Biochemist: The target is bis(5'-adenosyl)-triphosphatase from Agaricomycetes.

Target sequence: MGSLFFSTIDVSRQAFYRSTLSYAIVNLKPIVPGHVLVLPTRHVARLADLSEPELSSLMRAVQQVGSVIERVYEADGLTVACQDGRAAGQSVPHVHFHLLPRKAVGDRFAGKNNDKIYPALEKAEAEVAQPFKVDADEDRVARSMEDMEKEATWLKGFFE

Starting binder: SKFAGLDAPELLSIFKKILEENDEELFEEVKKYVEENPDDFFSTQRRSFEDYIEAFEEQQAAQ

Backbone model:
């Protein structure tokens, strides 16, 4: 299996789930524990441009990856989001689904904070395009590649 | 420690039970353990522990 690219960025060290048509990666700046991305292997800009096998593979990956991260982070549900197109906030022209484990208790966005998850996700999406840009936002600290590899290695074990 | 050898999902399950049962004594024990052993966990596991700790402390303050 060769290198995996999210747009122009080699994300191979962040990957924990890989099929022929889809893969999943951990994030540099997750907004909740277990915030991951699921992507088609092919660099495809829009949902409408996916082939039927690619669409099926992606949604099966969302289902499988979502089930694992919900379980191992002890979550009670899953937020799945895709900004399809630049007008919807897509920052990189490569289809990607955000998967966010959500908790009834112990979720920083639970209850009164629920509406705050949407601005946080919009900001996280914008940061996908600029992963190395230094930002004054101290609510989310960029983590090392070593730390991301530890999470990816840990998650990988639940698929084998 | 009685938590030694438990992995992160097991510890998270304990935190979830603590919140459901409002078990203050077990909370203080598990909180101490995870705070004293940060190098046993990676960042998203530690963040999950912190989220539960904050949630329990808010629950206590509201009572």
């Amino acid at each position: 299996m060769g290198s995996l690219f999210f747009s122009t960025i080699d994300v191979s060290r962040q990957a924990f789930y890989r099929s022929t048509l889809s893969y999943a990666i951990v994030n540099l700046k997750p907004i909740v524990p277990g915030h991951v991305l699921v992507l088609p292997t092919r660099h495809v800009a829009r949902l409408a441009d996916l082939s039927e096998p690619e669409l099926s593979s992606l949604m099966r990956a969302v289902q499988q990856v979502g089930s694992v991260i919900e379980r191992v982070y002890e979550a009670d549900g899953l937020t799945v989001a895709c900004q399809d197109g630049r007008a919807a906030g897509q920052s990189v022209p490569h289809v990607h689904f955000h998967l966010l484990p959500r908790k009834a208790v112990g979720d920083r966005f639970a209850g009164k904070n629920n509406d705050k998850i949407y601005p946080a996700l919009e900001k996280a999406e914008a940061e996908v395009a600029q992963p190395f840009k230094v930002d004054a936002d101290e609510d989310r600290v960029a983590r090392s590649m070593e730390d991301m590899e530890k999470e990816a290695t840990w998650l990988k074990g639940f698929f084998e | 420690s009685k938590f030694a050898g438990l992995d992160a999902p097991e510890l998270l399950s304990i935190f979830k039970k603590i919140l459901e049962e409002n078990d203050e004594e077990l909370f203080e024990e598990v909180k101490k353990y995870v705070e004293e052993n940060p190098d046993d966990f990676f960042s998203t596991q530690r963040r999950s522990f912190e989220d539960y700790i904050e949630a329990f402390e808010e629950q206590q303050a509201a009572q």

Structural biologist: The structures and the effects on binding are all computed, so they are plausible estimates rather than measurements.

Biochemist: What does S43R do to the binder?

Structural biologist: Predicted binding is sharply reduced. Ser43, in the binder's third helix, hydrogen-bonds to the target's Asp147, with the backbone taking part. With arginine, the binder cannot be placed reliably. A positive charge might seem to suit aspartate, but this close approach probably needs a short side chain.

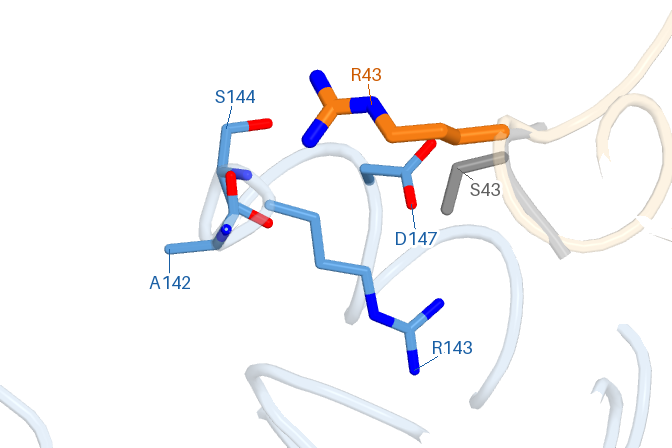
S43R overlaid on the earlier pose near Arg143 and Asp147, with the old side chain gray, the new one orange and target residues blue. Throughout, dashed lines are the polar contacts of just the one model drawn; only those that persist from model to model count as bonds in the text.

Biochemist: And S43H with S48V?

Structural biologist: That variant underperforms badly in silico. Its placement is uncertain, leaving no new contacts to interpret. Binder Ser48 normally rests against target Pro33, so either site could be crowded by a larger residue.

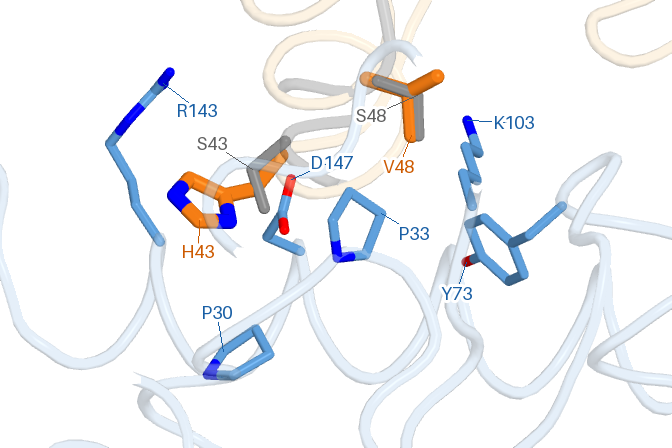
S43H and S48V, with target Pro33, Tyr73 and Asp147.

Biochemist: What about S43K with E54N?

Structural biologist: Predicted binding falls steeply, again without a dependable pose. Asparagine cannot form the salt bridge that binder Glu54 makes with target Arg108. Still, replacing Ser43 is common to all these variants, making it the likelier cause.

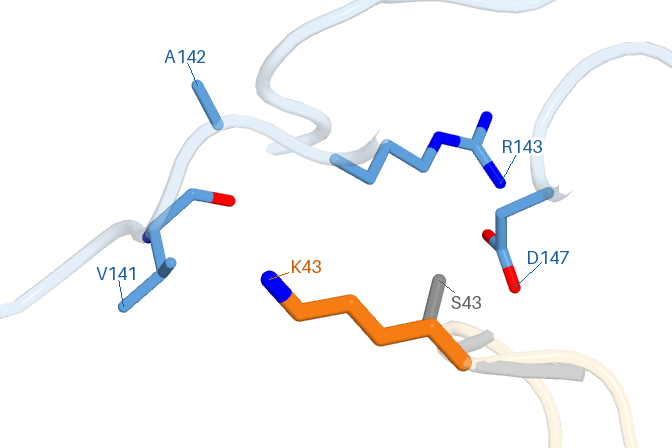
S43K overlaid on the earlier pose, with target Arg143 and Asp147.

Biochemist: How does Q45V fare?

Structural biologist: It underperforms in silico. Gln45, in the third helix, only grazes target Trp154. Valine makes fuller contact, but binder Thr44 loses touch with target Pro33. Valine's branching is unfavorable in helices and may disturb this stretch, though the contacts don't settle the cause.

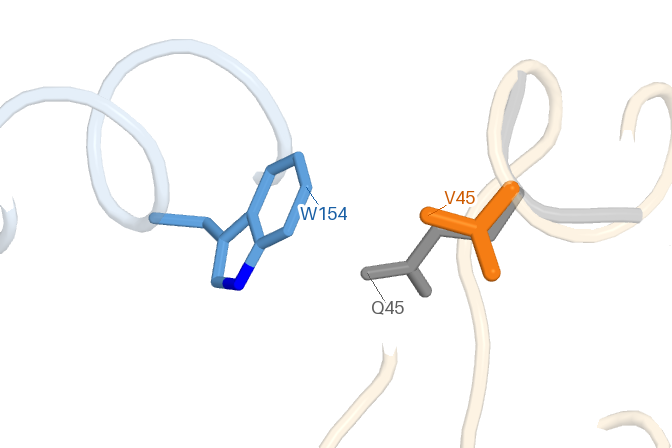
Q45V beside target Trp154.

Biochemist: What happens with E54L alone?

Structural biologist: Predicted binding is essentially unchanged. The salt bridge to target Arg108 disappears, and leucine finds no lasting partner. That bridge looks dispensable, perhaps because binder Asp51 also pairs with the arginine.

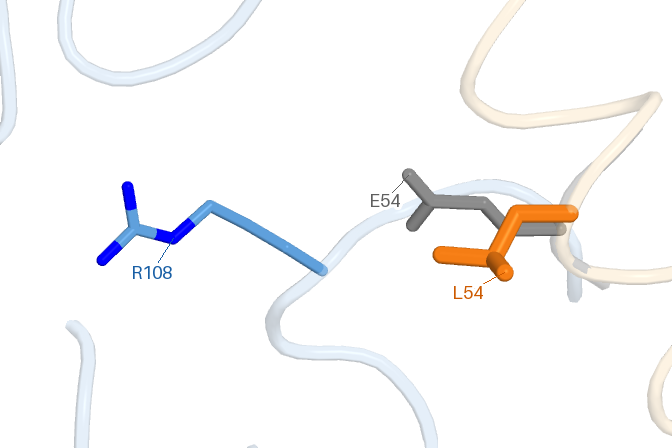
E54L near target Arg108.

Biochemist: And S13F together with D51R?

Structural biologist: The pair greatly underperforms in silico, and no trustworthy complex emerges. Ser13, in the binder's first helix, only brushes target Glu74. Replacing Asp51 puts a positive charge where a negative one meets target Arg108. Repulsion is plausible, but the bulky phenylalanine could contribute.

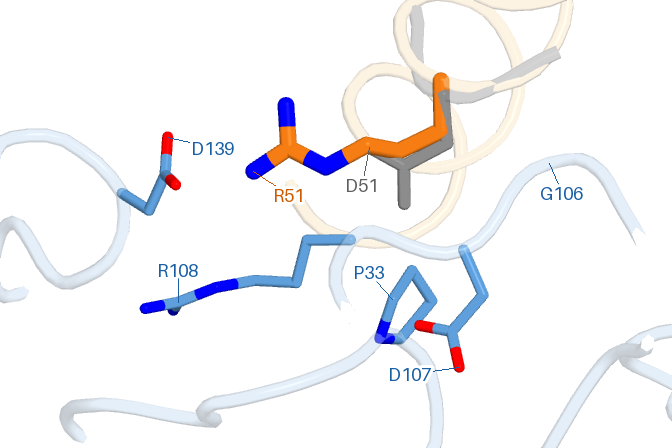
D51R, with target Pro33, Gly106 and Arg108.

Biochemist: What comes of R47N with E54D?

Structural biologist: There is little change in predicted binding. Arg47, in the third helix, lies against target Pro33 but brings its positive charge near target Arg108. Asparagine removes that charge and hardly reaches either residue. Binder Asp54 makes no persistent contact, and Thr44 loses Pro33. Relief from repulsion may offset these losses.

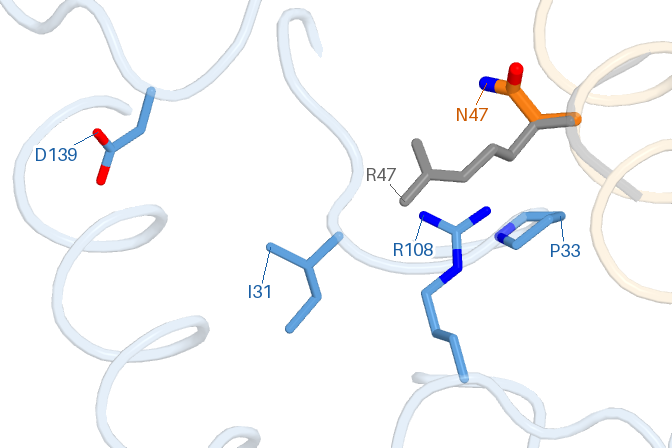
R47N, with target Pro33 and Arg108.

Biochemist: How about S48A?

Structural biologist: It outperforms the starting binder in silico and becomes the current lead. Alanine sits against target Pro33 as serine does, although binder Thr44 loses that contact. A methyl group probably suits the nonpolar proline ring better than a hydroxyl, and alanine also favors the helix it occupies.

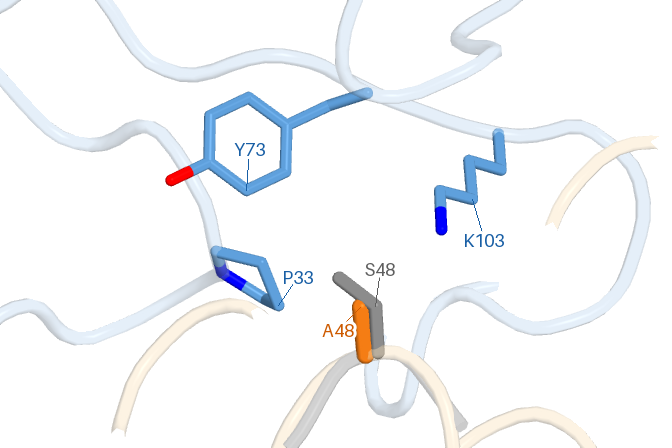
S48A, with target Pro33, Tyr73 and Lys103.

Biochemist: What if L19V and R47E are added to that?

Structural biologist: Predicted binding is improved, and both substitutions join S48A in the current lead. Val19, in the first helix, keeps leucine's contact with target Val105, which binder Tyr52 now touches too. Glu47 gives up the contact with target Pro33 but forms a salt bridge with target Arg108. Turning repulsion into attraction is an appealing explanation, though neither substitution is tested alone.

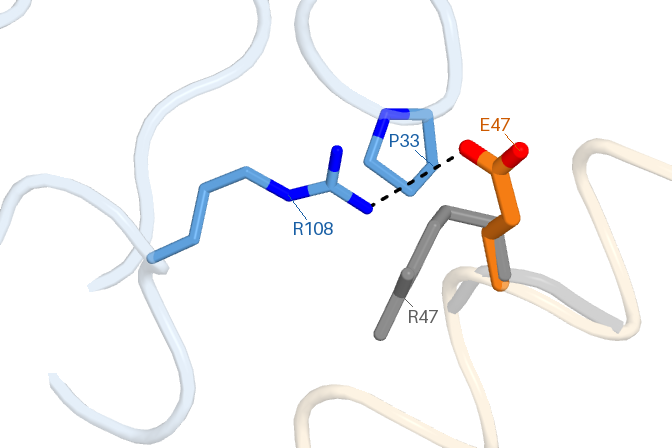
R47E, with target Pro33 and Arg108.

Biochemist: From there, what do K16R and D51S do?

Structural biologist: They reduce predicted binding relative to the current lead. Lys16, in the first helix, touches target Glu74 and forms a salt bridge with target Asp76; arginine shifts the bridge to Glu74. Binder Ser51 contacts target Gly106 instead of Arg108, and binder Glu47 loses its bridge too. Abandoning Arg108 may be the main cost.

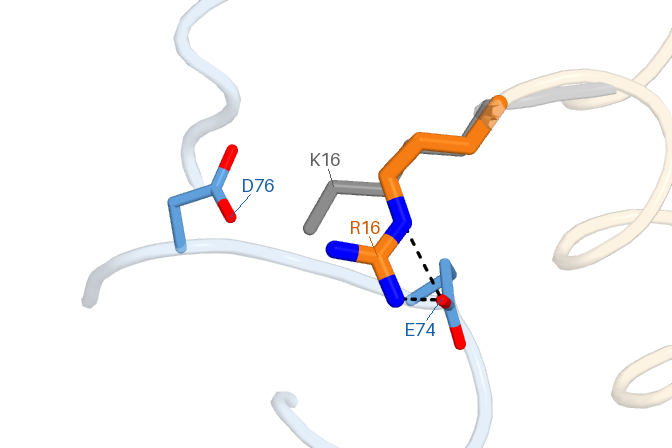
K16R, with target Glu74 and Asp76.

Biochemist: And P9S with A48R?

Structural biologist: This variant underperforms by a wide margin in silico. Pro9, in the first helix, touches target Val72 and Trp154, whereas serine keeps only Val72. Binder Arg48 retains target Pro33, reaches Lys103 and hydrogen-bonds to the Tyr73 backbone. Other hydrogen bonds appear, but binder Lys16, Val19 and Thr44 lose contacts with target Asp76, Val105 and Glu151, respectively. The long arginine may be forcing the binder to shift.

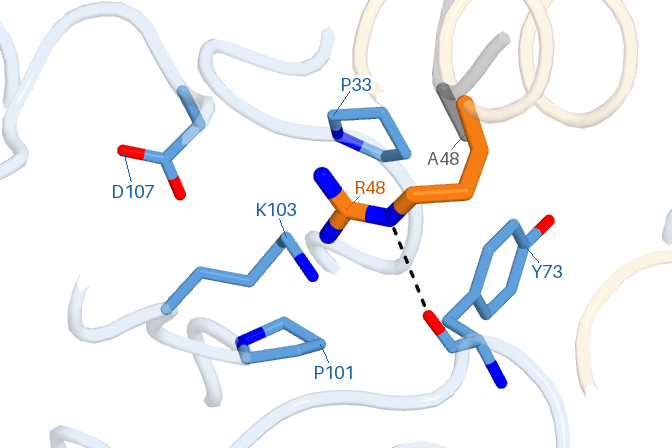
A48R, with target Pro33, Tyr73 and Lys103.

Biochemist: What about P9A with K16R?

Structural biologist: Predicted binding holds about level, so the current lead stays. Binder Ala9 keeps target Val72 and loses Trp154, which binder Asp7 and Gln45 now contact. Binder Arg16 pairs with target Glu74 and Asp76 and hydrogen-bonds to the Glu74 backbone, while binder Tyr52 loses the loop around target Val105. Gains and losses may cancel. This suggests that losing Pro9 or introducing Arg16 does not by itself explain the previous two results.

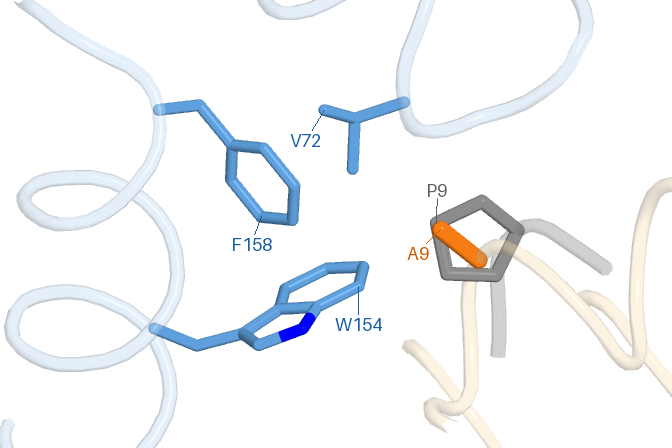
P9A, with target Val72, Trp154 and Phe158.

Biochemist: How do K16F and D51N compare?

Structural biologist: Together they underperform the current lead in silico. Binder Phe16 has no charge to offer target Asp76 and makes no stable contact. Binder Asn51 touches target Gly106 instead of Arg108, and the bridge from Glu47 goes again. New contacts with target Glu74 and Pro33 apparently don't compensate, and either substitution could be responsible.

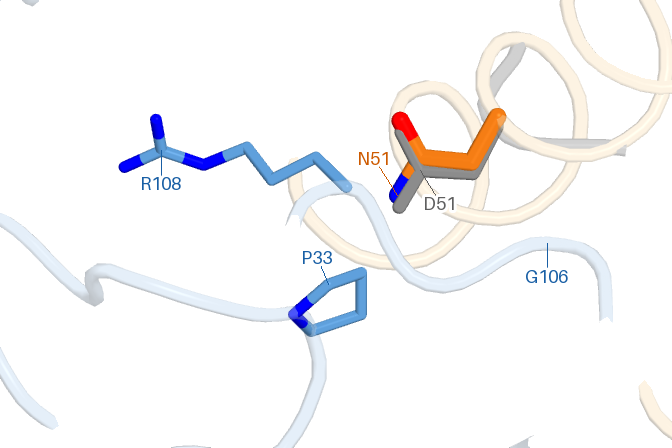
D51N, with target Pro33, Gly106 and Arg108.

Biochemist: What is the effect of E24P?

Structural biologist: Predicted binding stays much the same, and the substitution isn't kept. Position 24 is in the binder's second helix, where neither residue engages the target. Proline can disrupt helices but seems tolerated here.

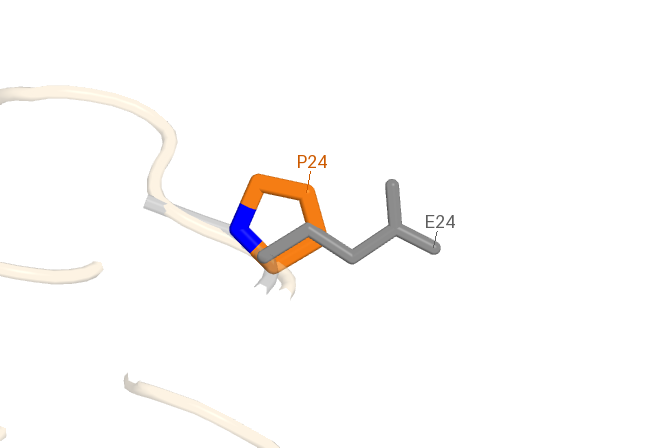
E24P, with no target residue close enough to be drawn.

Biochemist: And F42N?

Structural biologist: Predicted binding is greatly reduced. From a binder loop, Phe42 nestles against target Lys150, Glu151 and Trp154. Asparagine loses Trp154, even though binder Gln45 now touches it. The backbone of binder Phe41 gains a hydrogen bond to Lys150, but binder Arg46 also approaches that like charge. A small polar group probably cannot replace the ring's hydrophobic surface.

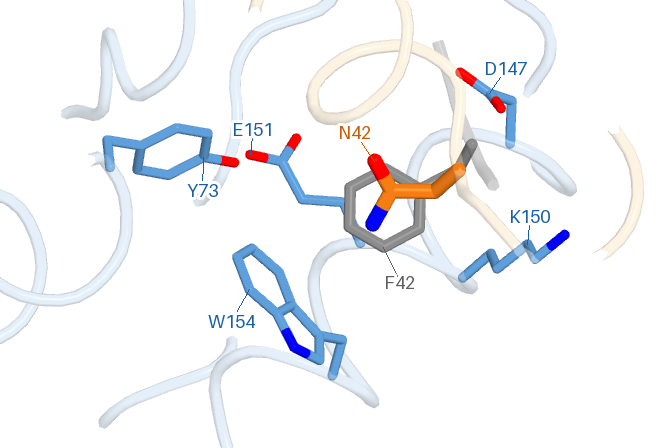
F42N, with target Lys150, Glu151 and Trp154.

Biochemist: What about F42E with A48W?

Structural biologist: It underperforms severely in silico, with no reliable binding arrangement. Glutamate would replace the ring with a negative charge near target Glu151, while tryptophan could crowd target Pro33. Their effects can't be separated.

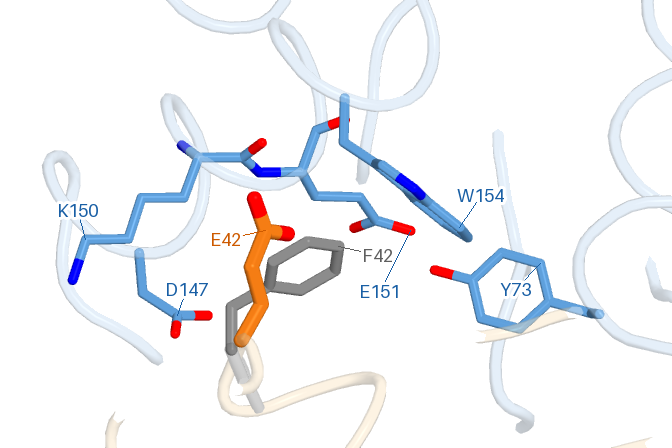
F42E overlaid on the earlier pose, with target Lys150, Glu151 and Trp154.

Biochemist: And F42Y?

Structural biologist: Predicted binding drops sharply here too. Tyrosine keeps target Lys150 and Trp154 but loses Glu151, while binder Gln45 gains contact with Trp154. That modest rearrangement hardly explains so large a fall. Perhaps the site has no room for the hydroxyl, or buries it without a partner.

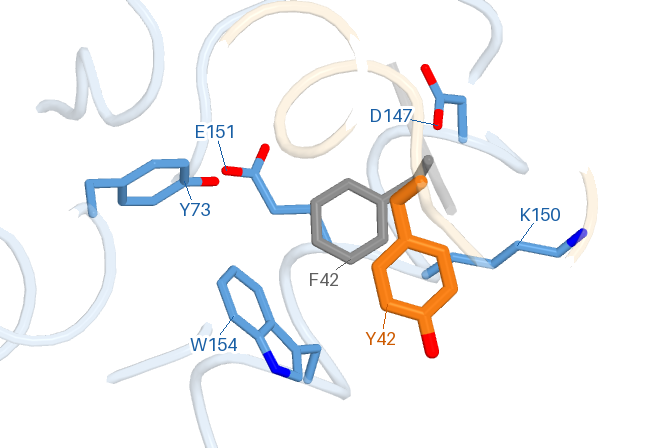
F42Y, with target Lys150, Glu151 and Trp154.

Biochemist: Which design comes out best overall?

Structural biologist: The one carrying L19V, R47E and S48A. It far outperforms the starting binder in silico, and its interface is predicted with confidence.

Final binder: SKFAGLDAPELLSIFKKIVEENDEELFEEVKKYVEENPDDFFSTQREAFEDYIEAFEEQQAAQ

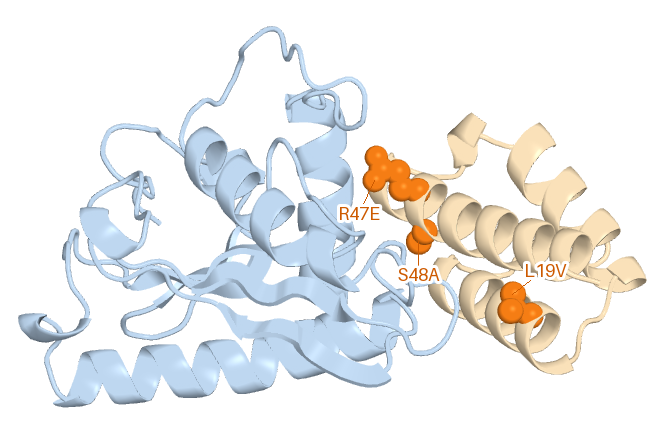
The final complex, with the target pale blue, the binder pale orange and the substituted side chains as orange spheres.

Biochemist: So what does this target want from a binder?

Structural biologist: The predictions favor phenylalanine at binder position 42 against target Lys150, Glu151 and Trp154, and serine at 43 against target Asp147. Binder Thr44 hydrogen-bonds to target Tyr73 and Glu151, though it is never varied. They also favor small, nonpolar alanine at 48 against target Pro33, and acidic residues at 47 and 51 facing target Arg108, while the charge at 54 appears optional.

In the binder's first helix, a positive side chain at 16 suits target Glu74 and Asp76. Nonpolar contacts complete the modelled interface: binder Pro9 with target Val72 and Trp154, Leu12 with Tyr73 and Glu74, and Val19 and Tyr52 with the loop around Val105.

The predictions argue against bulk at 43 or 48, positive charge facing Arg108, valine at 45, and polar replacements for Phe42, even one as similar as tyrosine.